Side-chain replacements in a nanobody against a Hyphobacterium STAS/SEC14 protein

A lysine stands out among the leucines and methionines of a largely hydrophobic helix in the target, a STAS/SEC14 domain-containing protein from Hyphobacterium. The binder is a nanobody (VHH). All structures and effects on binding come from computational prediction, not measurement.

Target sequence: MPCTIRYLPEHNVFEMRTHGKMTVDEIAAYIPDCMARPEWNEDSQILGIASADADFSDFTIQGYSDVLIPAMVQARAGKYKGLKEAILVEKDLDLAIIKLFEMMATSGPDLKCCVFRDRDEAIAWLTSGD

Starting binder sequence: QVQLVESGGGLVQAGGSLRLSCAASGYTSSIYTMGWFRQAPGKEREGVAAMAVKVDYTLYADSVKGRFTISRDKGKNTVYLQMDSLKPEDTATYYCAASDGRSRNLFRFQWGQGTQVTVSS

Modelled complex:
Amino acid sequence: MPCTIRYLPEHNVFEMRTHGKMTVDEIAAYIPDCMARPEWNEDSQILGIASADADFSDFTIQGYSDVLIPAMVQARAGKYKGLKEAILVEKDLDLAIIKLFEMMATSGPDLKCCVFRDRDEAIAWLTSGD
Amino acid sequence: QVQLVESGGGLVQAGGSLRLSCAASGYTSSIYTMGWFRQAPGKEREGVAAMAVKVDYTLYADSVKGRFTISRDKGKNTVYLQMDSLKPEDTATYYCAASDGRSRNLFRFQWGQGTQVTVSS
Repeated sequence: MPCTIRYLPEHNVFEMRTHGKMTVDEIAAYIPDCMARPEWNEDSQILGIASADADFSDFTIQGYSDVLIPAMVQARAGKYKGLKEAILVEKDLDLAIIKLFEMMATSGPDLKCCVFRDRDEAIAWLTSGD
Repeated sequence: QVQLVESGGGLVQAGGSLRLSCAASGYTSSIYTMGWFRQAPGKEREGVAAMAVKVDYTLYADSVKGRFTISRDKGKNTVYLQMDSLKPEDTATYYCAASDGRSRNLFRFQWGQGTQVTVSS
């Protein structure tokens, strides 16, 4: 499995680390997998990590729009509307690719989803009141 | 703050070409992405072409691949959309958008006012 989930109780953060080749469907499925964990609560936040060996070459604009964006919207339904997702990338090319997919697929809502190169900055944002 | 002004729209016959320009001001050298969207009456706004300016990486909607080309001029802070082999279904208002590097939010963009492209049969 190219993605692992780890709970960080000191921050109430679910860490999703991805490795190797991934699909949009696999990424979209990890959000509900986090939320199904017994530690999950209405104040929980998500840290997604694209490891240096992560491979997004199978992503398409259509898959991003039709699968991933709706999954992110659905996760915020009801009492989870304040859910934040930080995406930590370990290389500059992945930062550019993620921002570009988000731009091209944007026909939807303004979600609390931000991208980072520094883990401490990501955690600080996830735990802030912003 | 980044301000975006589009130009180059107009009326053109099917099979023709147009070149859209987007002049950006307020850059702080931290612009990460710029792109073009379009919206036809009664339809949702859709992405057309976008560029990650720091790494010269581009994406295109399938409907325009091979016909449209996004490019930029670093010296002028201008992004272009070359539209060739135009079809009536390309008729829409075309908008420029940008995301600067100070904004970490993936879903926030600065938008231009739009420029009309009309392709006649």

Numbering is sequential along each chain and follows no antibody scheme. Initially, binder Y32, S103 and L106 meet that lysine, target K99. CDR2 lies against target A96, I97, L100 and M104, while CDR3 reaches the strand from target C113 to F116. Each design is compared with the working design, the best one so far.

Carrying F109Y, the binder forms a predicted interaction that is stronger than that of the starting design. The CDR3 phenylalanine rests against target M103 and T106, and the tyrosine keeps only T106. Its hydroxyl may suit this more polar end of the helix, although no new contact explains the gain. This becomes the working design.

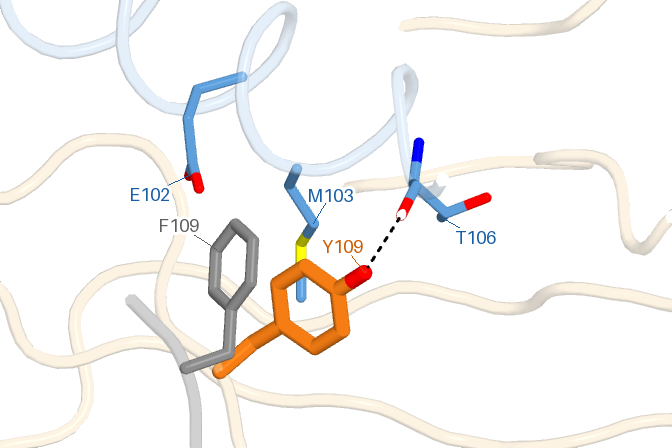
F109Y beside target E102, M103 and T106, with the old side chain in gray, the new one in orange and target residues in blue. Throughout, dashed lines are the polar contacts of just the one model drawn; some don't hold up in repeat predictions, and the text doesn't count them.

The L106R variant is predicted to associate far less readily than the working design. Binder L106 lies against target E102, C113 and V115, whereas the arginine variant cannot be placed reliably. A long, charged side chain probably fits poorly against this mostly nonpolar stretch of strand. Leucine stays.

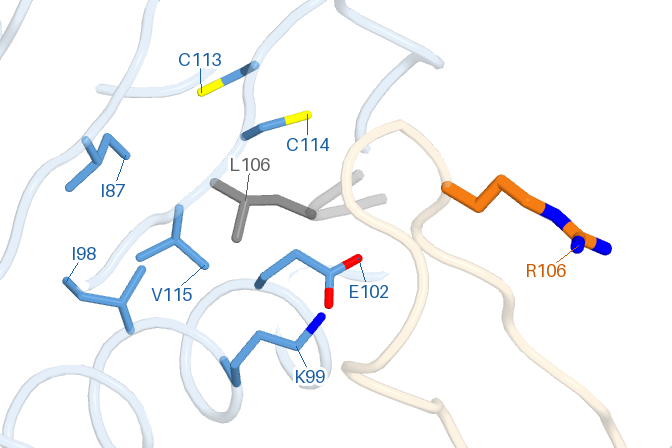
L106R laid onto the earlier design's pose, among target I87, I98, K99, E102 and C113 to V115.

With M34I and S103P, the binder is predicted to bind more tightly. Binder position 34 only grazes target M103 with either side chain. In CDR3, proline gives up the serine's backbone hydrogen bond to target K99 and meets target F116, while the backbone of binder R102 takes over the bond. Binder A52 gains contact with target A96, and binder R104 and L106 lose some packing. Proline may favorably reshape the loop, but neither replacement is tested alone. Both are carried forward.

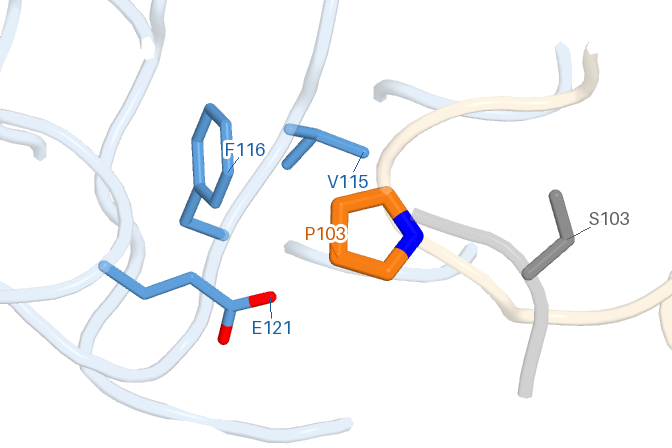
S103P near target V115, F116 and E121, with the old binder laid onto the new pose.

Carrying A52F, the binder forms a much weaker predicted interaction. The CDR2 alanine sits against target A96 and L100, and phenylalanine leaves no dependable model of the complex. The helix probably passes too close to admit a ring, so alanine is retained.

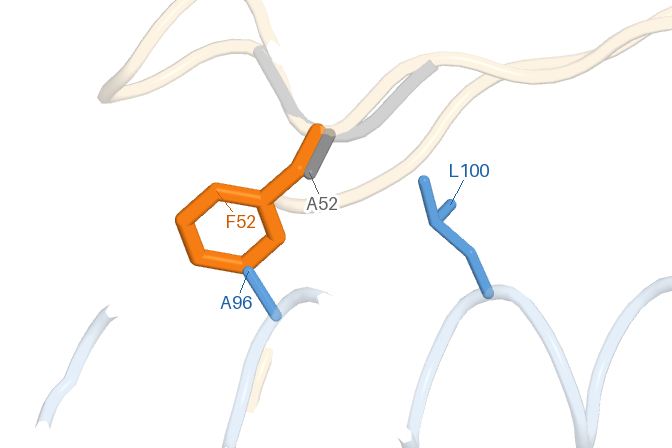
A52F beside target A96 and L100.

The variant with L59W and R102D is expected to associate far less readily. Binder L59 normally nestles among target I61, L100, F101 and M104, and the backbone of binder R102 bonds to target K99. The variant's placement is uncertain. Tryptophan may crowd the hydrophobic patch, or the charge reversal may disturb CDR3. Neither is kept.

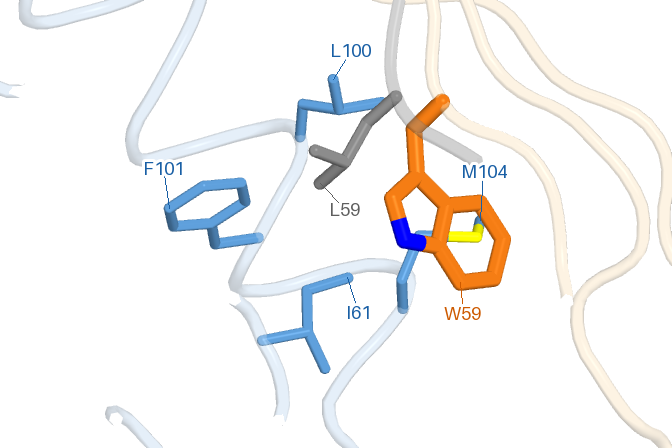
L59W among target I61, L100, F101 and M104.

With A50G and G101K, the modelled binder holds the target more tightly. Glycine at binder position 50 loosens the alanine's contact with target M104, which framework F37 now reaches. Binder K101 lies against target L95, presumably through its hydrocarbon stem, whereas the former glycine only brushed target K99. That target lysine gains packing from binder T33 and a hydrogen bond from the backbone of binder D100, although binder A52 loses target L100. Either replacement could account for the gain, and both enter the working design.

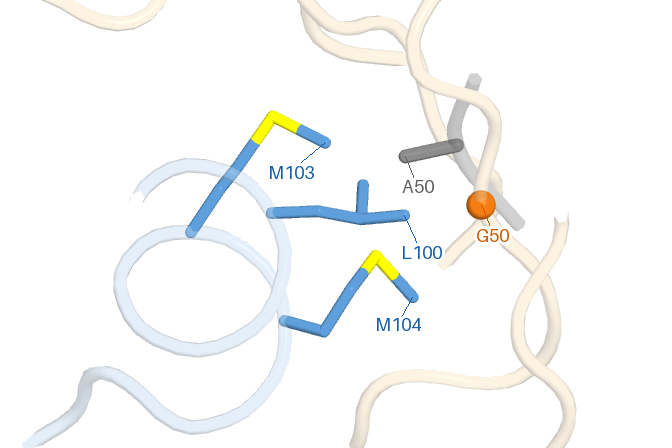
A50G near target L100, M103 and M104.

Carrying G50L, the binder forms a far weaker computed interaction. The glycine makes only glancing contact with target L100 and M104, yet leucine yields no trustworthy pose. The space over the helix is apparently too shallow for a bulky side chain, and glycine stays.

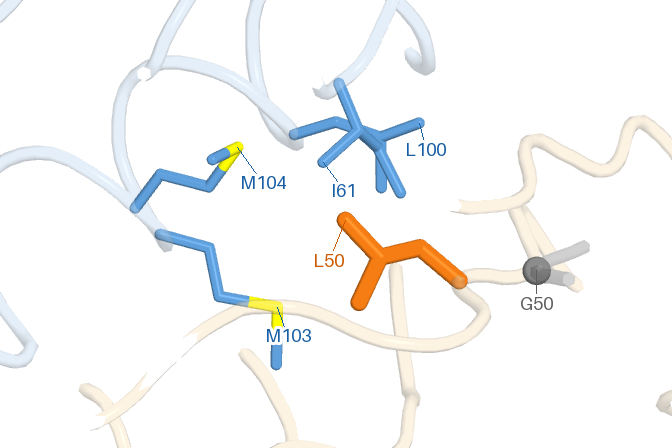
G50L near target I61, L100, M103 and M104.

The variant with T33S and I34V is predicted to associate much less readily. In CDR1, T33 contacts target K99, L100 and M103. Serine hydrogen-bonds to the backbone of target A96 and L100 but loses the packing against K99, while binder position 34 remains marginal. Each replacement removes a carbon, so lost packing, at the interface or within the nanobody, may outweigh the new bonds. Both are dropped.

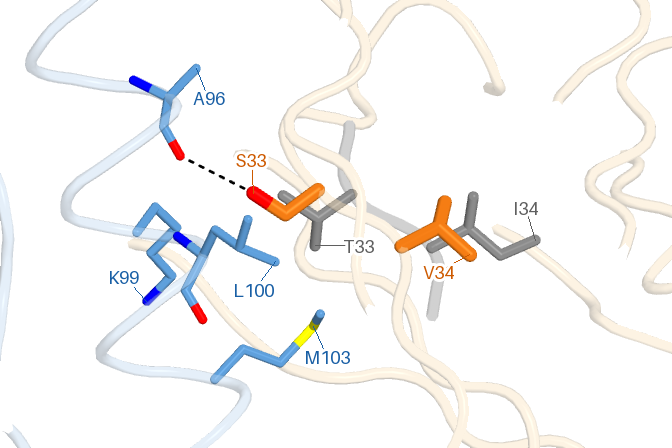
T33S and I34V with target A96, K99, L100 and M103.

With G50A and P103N, the binder is expected to bind far less tightly. Alanine regains target M104, and asparagine trades the proline's contact with target F116 for a backbone hydrogen bond to target K99. Binder D100 and R102 both lose their bonds to that lysine. Several contacts appear, including a salt bridge from binder R104 to target E121, but seemingly fail to compensate. A rearranged CDR3 is a plausible cause, though the replacements are not separated. The working design is unchanged.

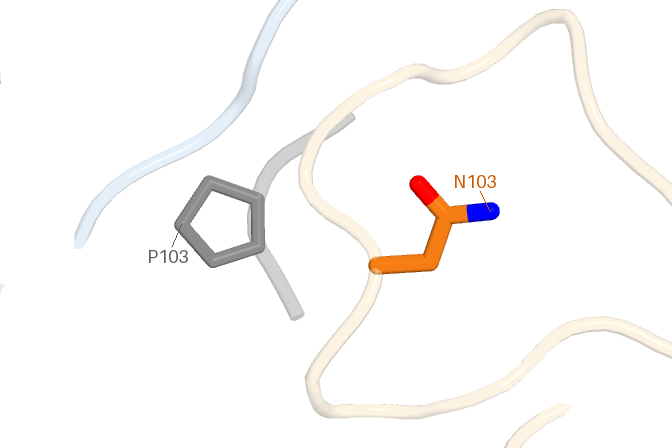
P103N with the old binder laid onto the new pose and no target residue close enough to draw.

Carrying Y57F, L59W and Y109K, the binder forms a much weaker predicted interaction. Phenylalanine keeps the tyrosine's contacts with target I97 and L100 and adds F101. Tryptophan keeps target I61 and M104 but loses L100 and F101. Lysine still meets target M103 and adds a hydrogen bond to its backbone, while binder D100 loses its bond to target K99. This second setback involving L59W casts suspicion on tryptophan without isolating it. None of the three is kept.

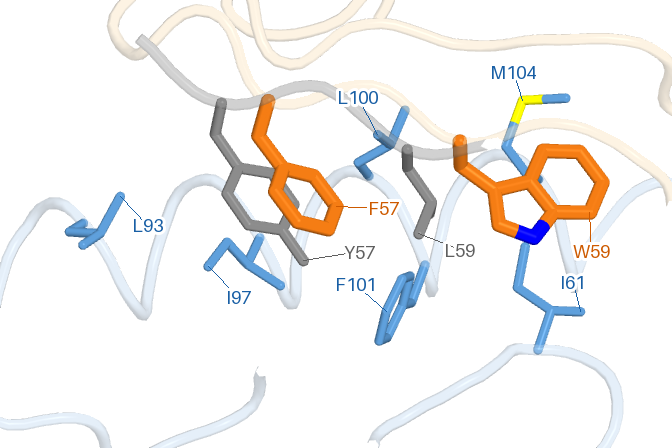
L59W and Y57F among target I61, L93, I97, L100, F101 and M104.

The variant with T33I, V53T and L106H is predicted to associate more readily. Isoleucine covers target K99, L100 and M103 as threonine did, with a more hydrophobic surface that may suit the helix better. Binder position 53 has no consistent target contact before or after. Binder L106 by now lies against target D110, a contact that the more polar histidine preserves, and binder V55 newly reaches target D92. The gain cannot be assigned to one replacement, and all three are carried forward.

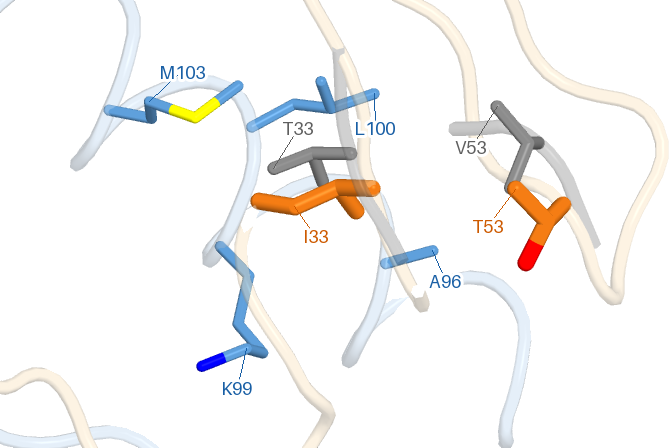
T33I and V53T with target A96, K99, L100 and M103.

With Y57P, the modelled binder holds the target far less tightly. Proline touches the same target residues as tyrosine, L93, I97 and L100, but the binder shifts, so that its L59 gains target M104 and its V55 loses target D92. Proline offers less surface and may distort the CDR2 backbone. Tyrosine is retained.

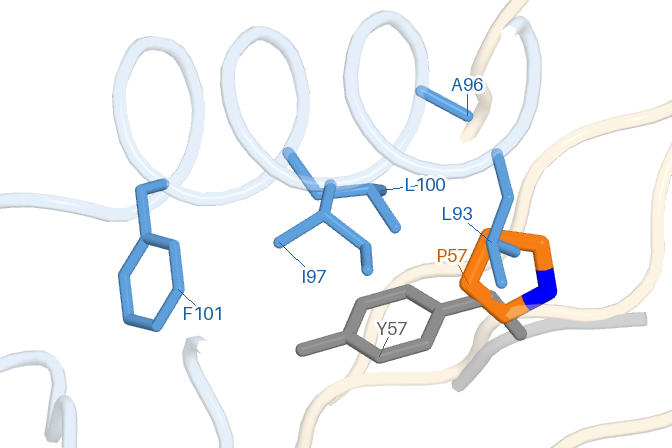
Y57P beside target L93, A96, I97, L100 and F101.

Carrying Y57D and R104E, the binder forms a far weaker computed interaction. Binder Y57 covers hydrophobic target residues, whereas binder R104 only skims the surface around target E102 and C113. No reliable pose emerges for the variant. Burying aspartate against leucine and isoleucine is probably costly, and glutamate may be repelled by the acidic target. Both are discarded.

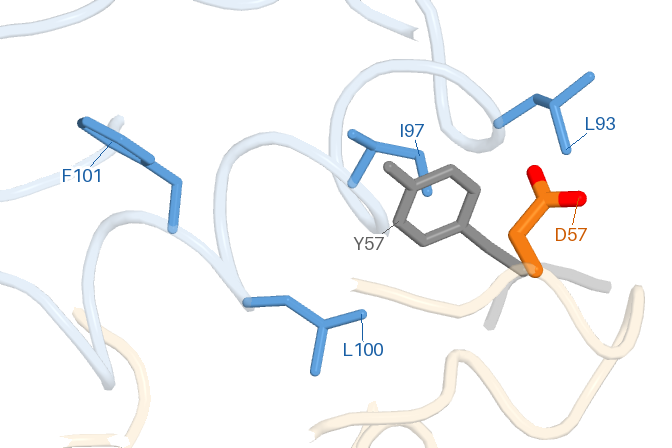
Y57D beside target L93, I97, L100 and F101.

The variant with Y57L and R104D is expected to associate much less readily. Leucine keeps target I97 and L100 but no longer reaches L93, and aspartate merely brushes target K99. Binder Y32 loses its packing against that lysine, binder D100 its hydrogen bond, and binder V55 its contact with target D92. The missing ring, the added negative charge or both may be responsible, and neither replacement is kept.

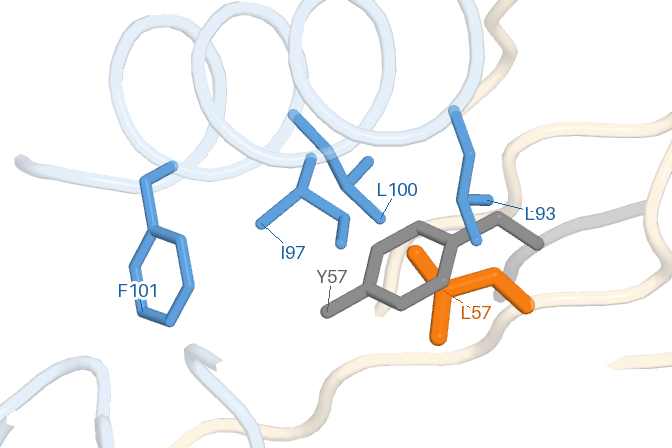
Y57L beside target L93, I97, L100 and F101.

With G35M and G50S, the binder is predicted to bind far less tightly. Both glycines touch the target only lightly. Serine remains marginal, while methionine reaches target I61, L100, M103 and M104. The binder shifts, however: its I33 exchanges target L100 for A96, its Y32 loses a hydrogen bond to the backbone of target D92, and its V55 leaves D92 too. The added bulk probably displaces the nanobody from its seat on the helix. Both glycines stay.

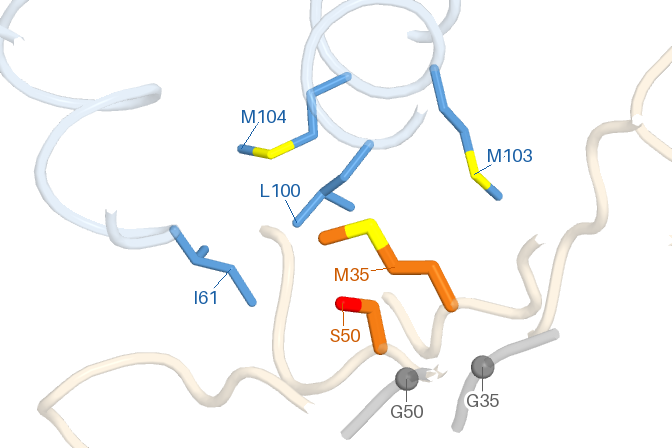
G35M and G50S near target I61, L100, M103 and M104.

The best design overall carries T33I, M34I, A50G, V53T, G101K, S103P, L106H and F109Y. Its interface is modelled with confidence, and its predicted binding is far stronger than that of the starting design.

Final binder sequence: QVQLVESGGGLVQAGGSLRLSCAASGYTSSIYIIGWFRQAPGKEREGVAGMATKVDYTLYADSVKGRFTISRDKGKNTVYLQMDSLKPEDTATYYCAASDKRPRNHFRYQWGQGTQVTVSS

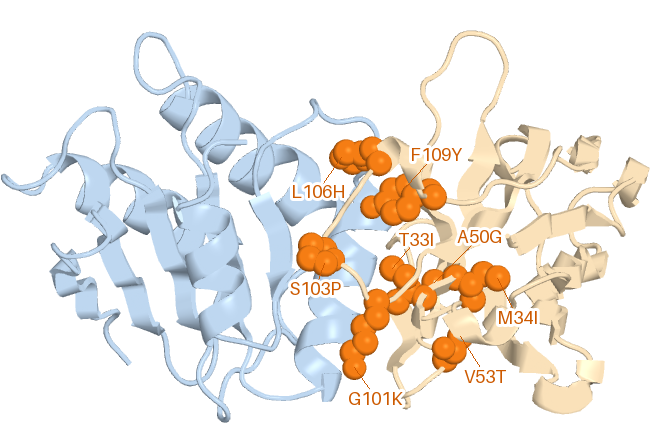
The final complex, with the target in pale blue, the binder in pale orange and side chains that differ from the start as orange spheres.

The predictions favor a binder that covers the target helix from D92 to M104 with closely fitting hydrophobic side chains. In the binder, these are aromatic Y32 and Y57, aliphatic I33, V55 and L59, and the rings of F37 and Y109 at the helix's methionine end. They also favor a CDR3 whose backbone bonds to target K99 at binder positions 100 and 102, with binder K101 against target L95, P103 against target F116 and H106 against target D110. Only F109Y improves predicted binding in isolation, so the other gains belong to combinations.

The predictions prefer small residues at binder positions 50 and 52, and probably 35. They disfavor proline at 57 and arginine at 106 where it faces the strand. Less certainly, because these come with other replacements, they disfavor serine at 33, tryptophan at 59, asparagine at 103 and acidic residues at 57, 102 or 104. Designs that add a hydrogen bond or salt bridge while loosening existing contacts with target K99 fare poorly in these predictions.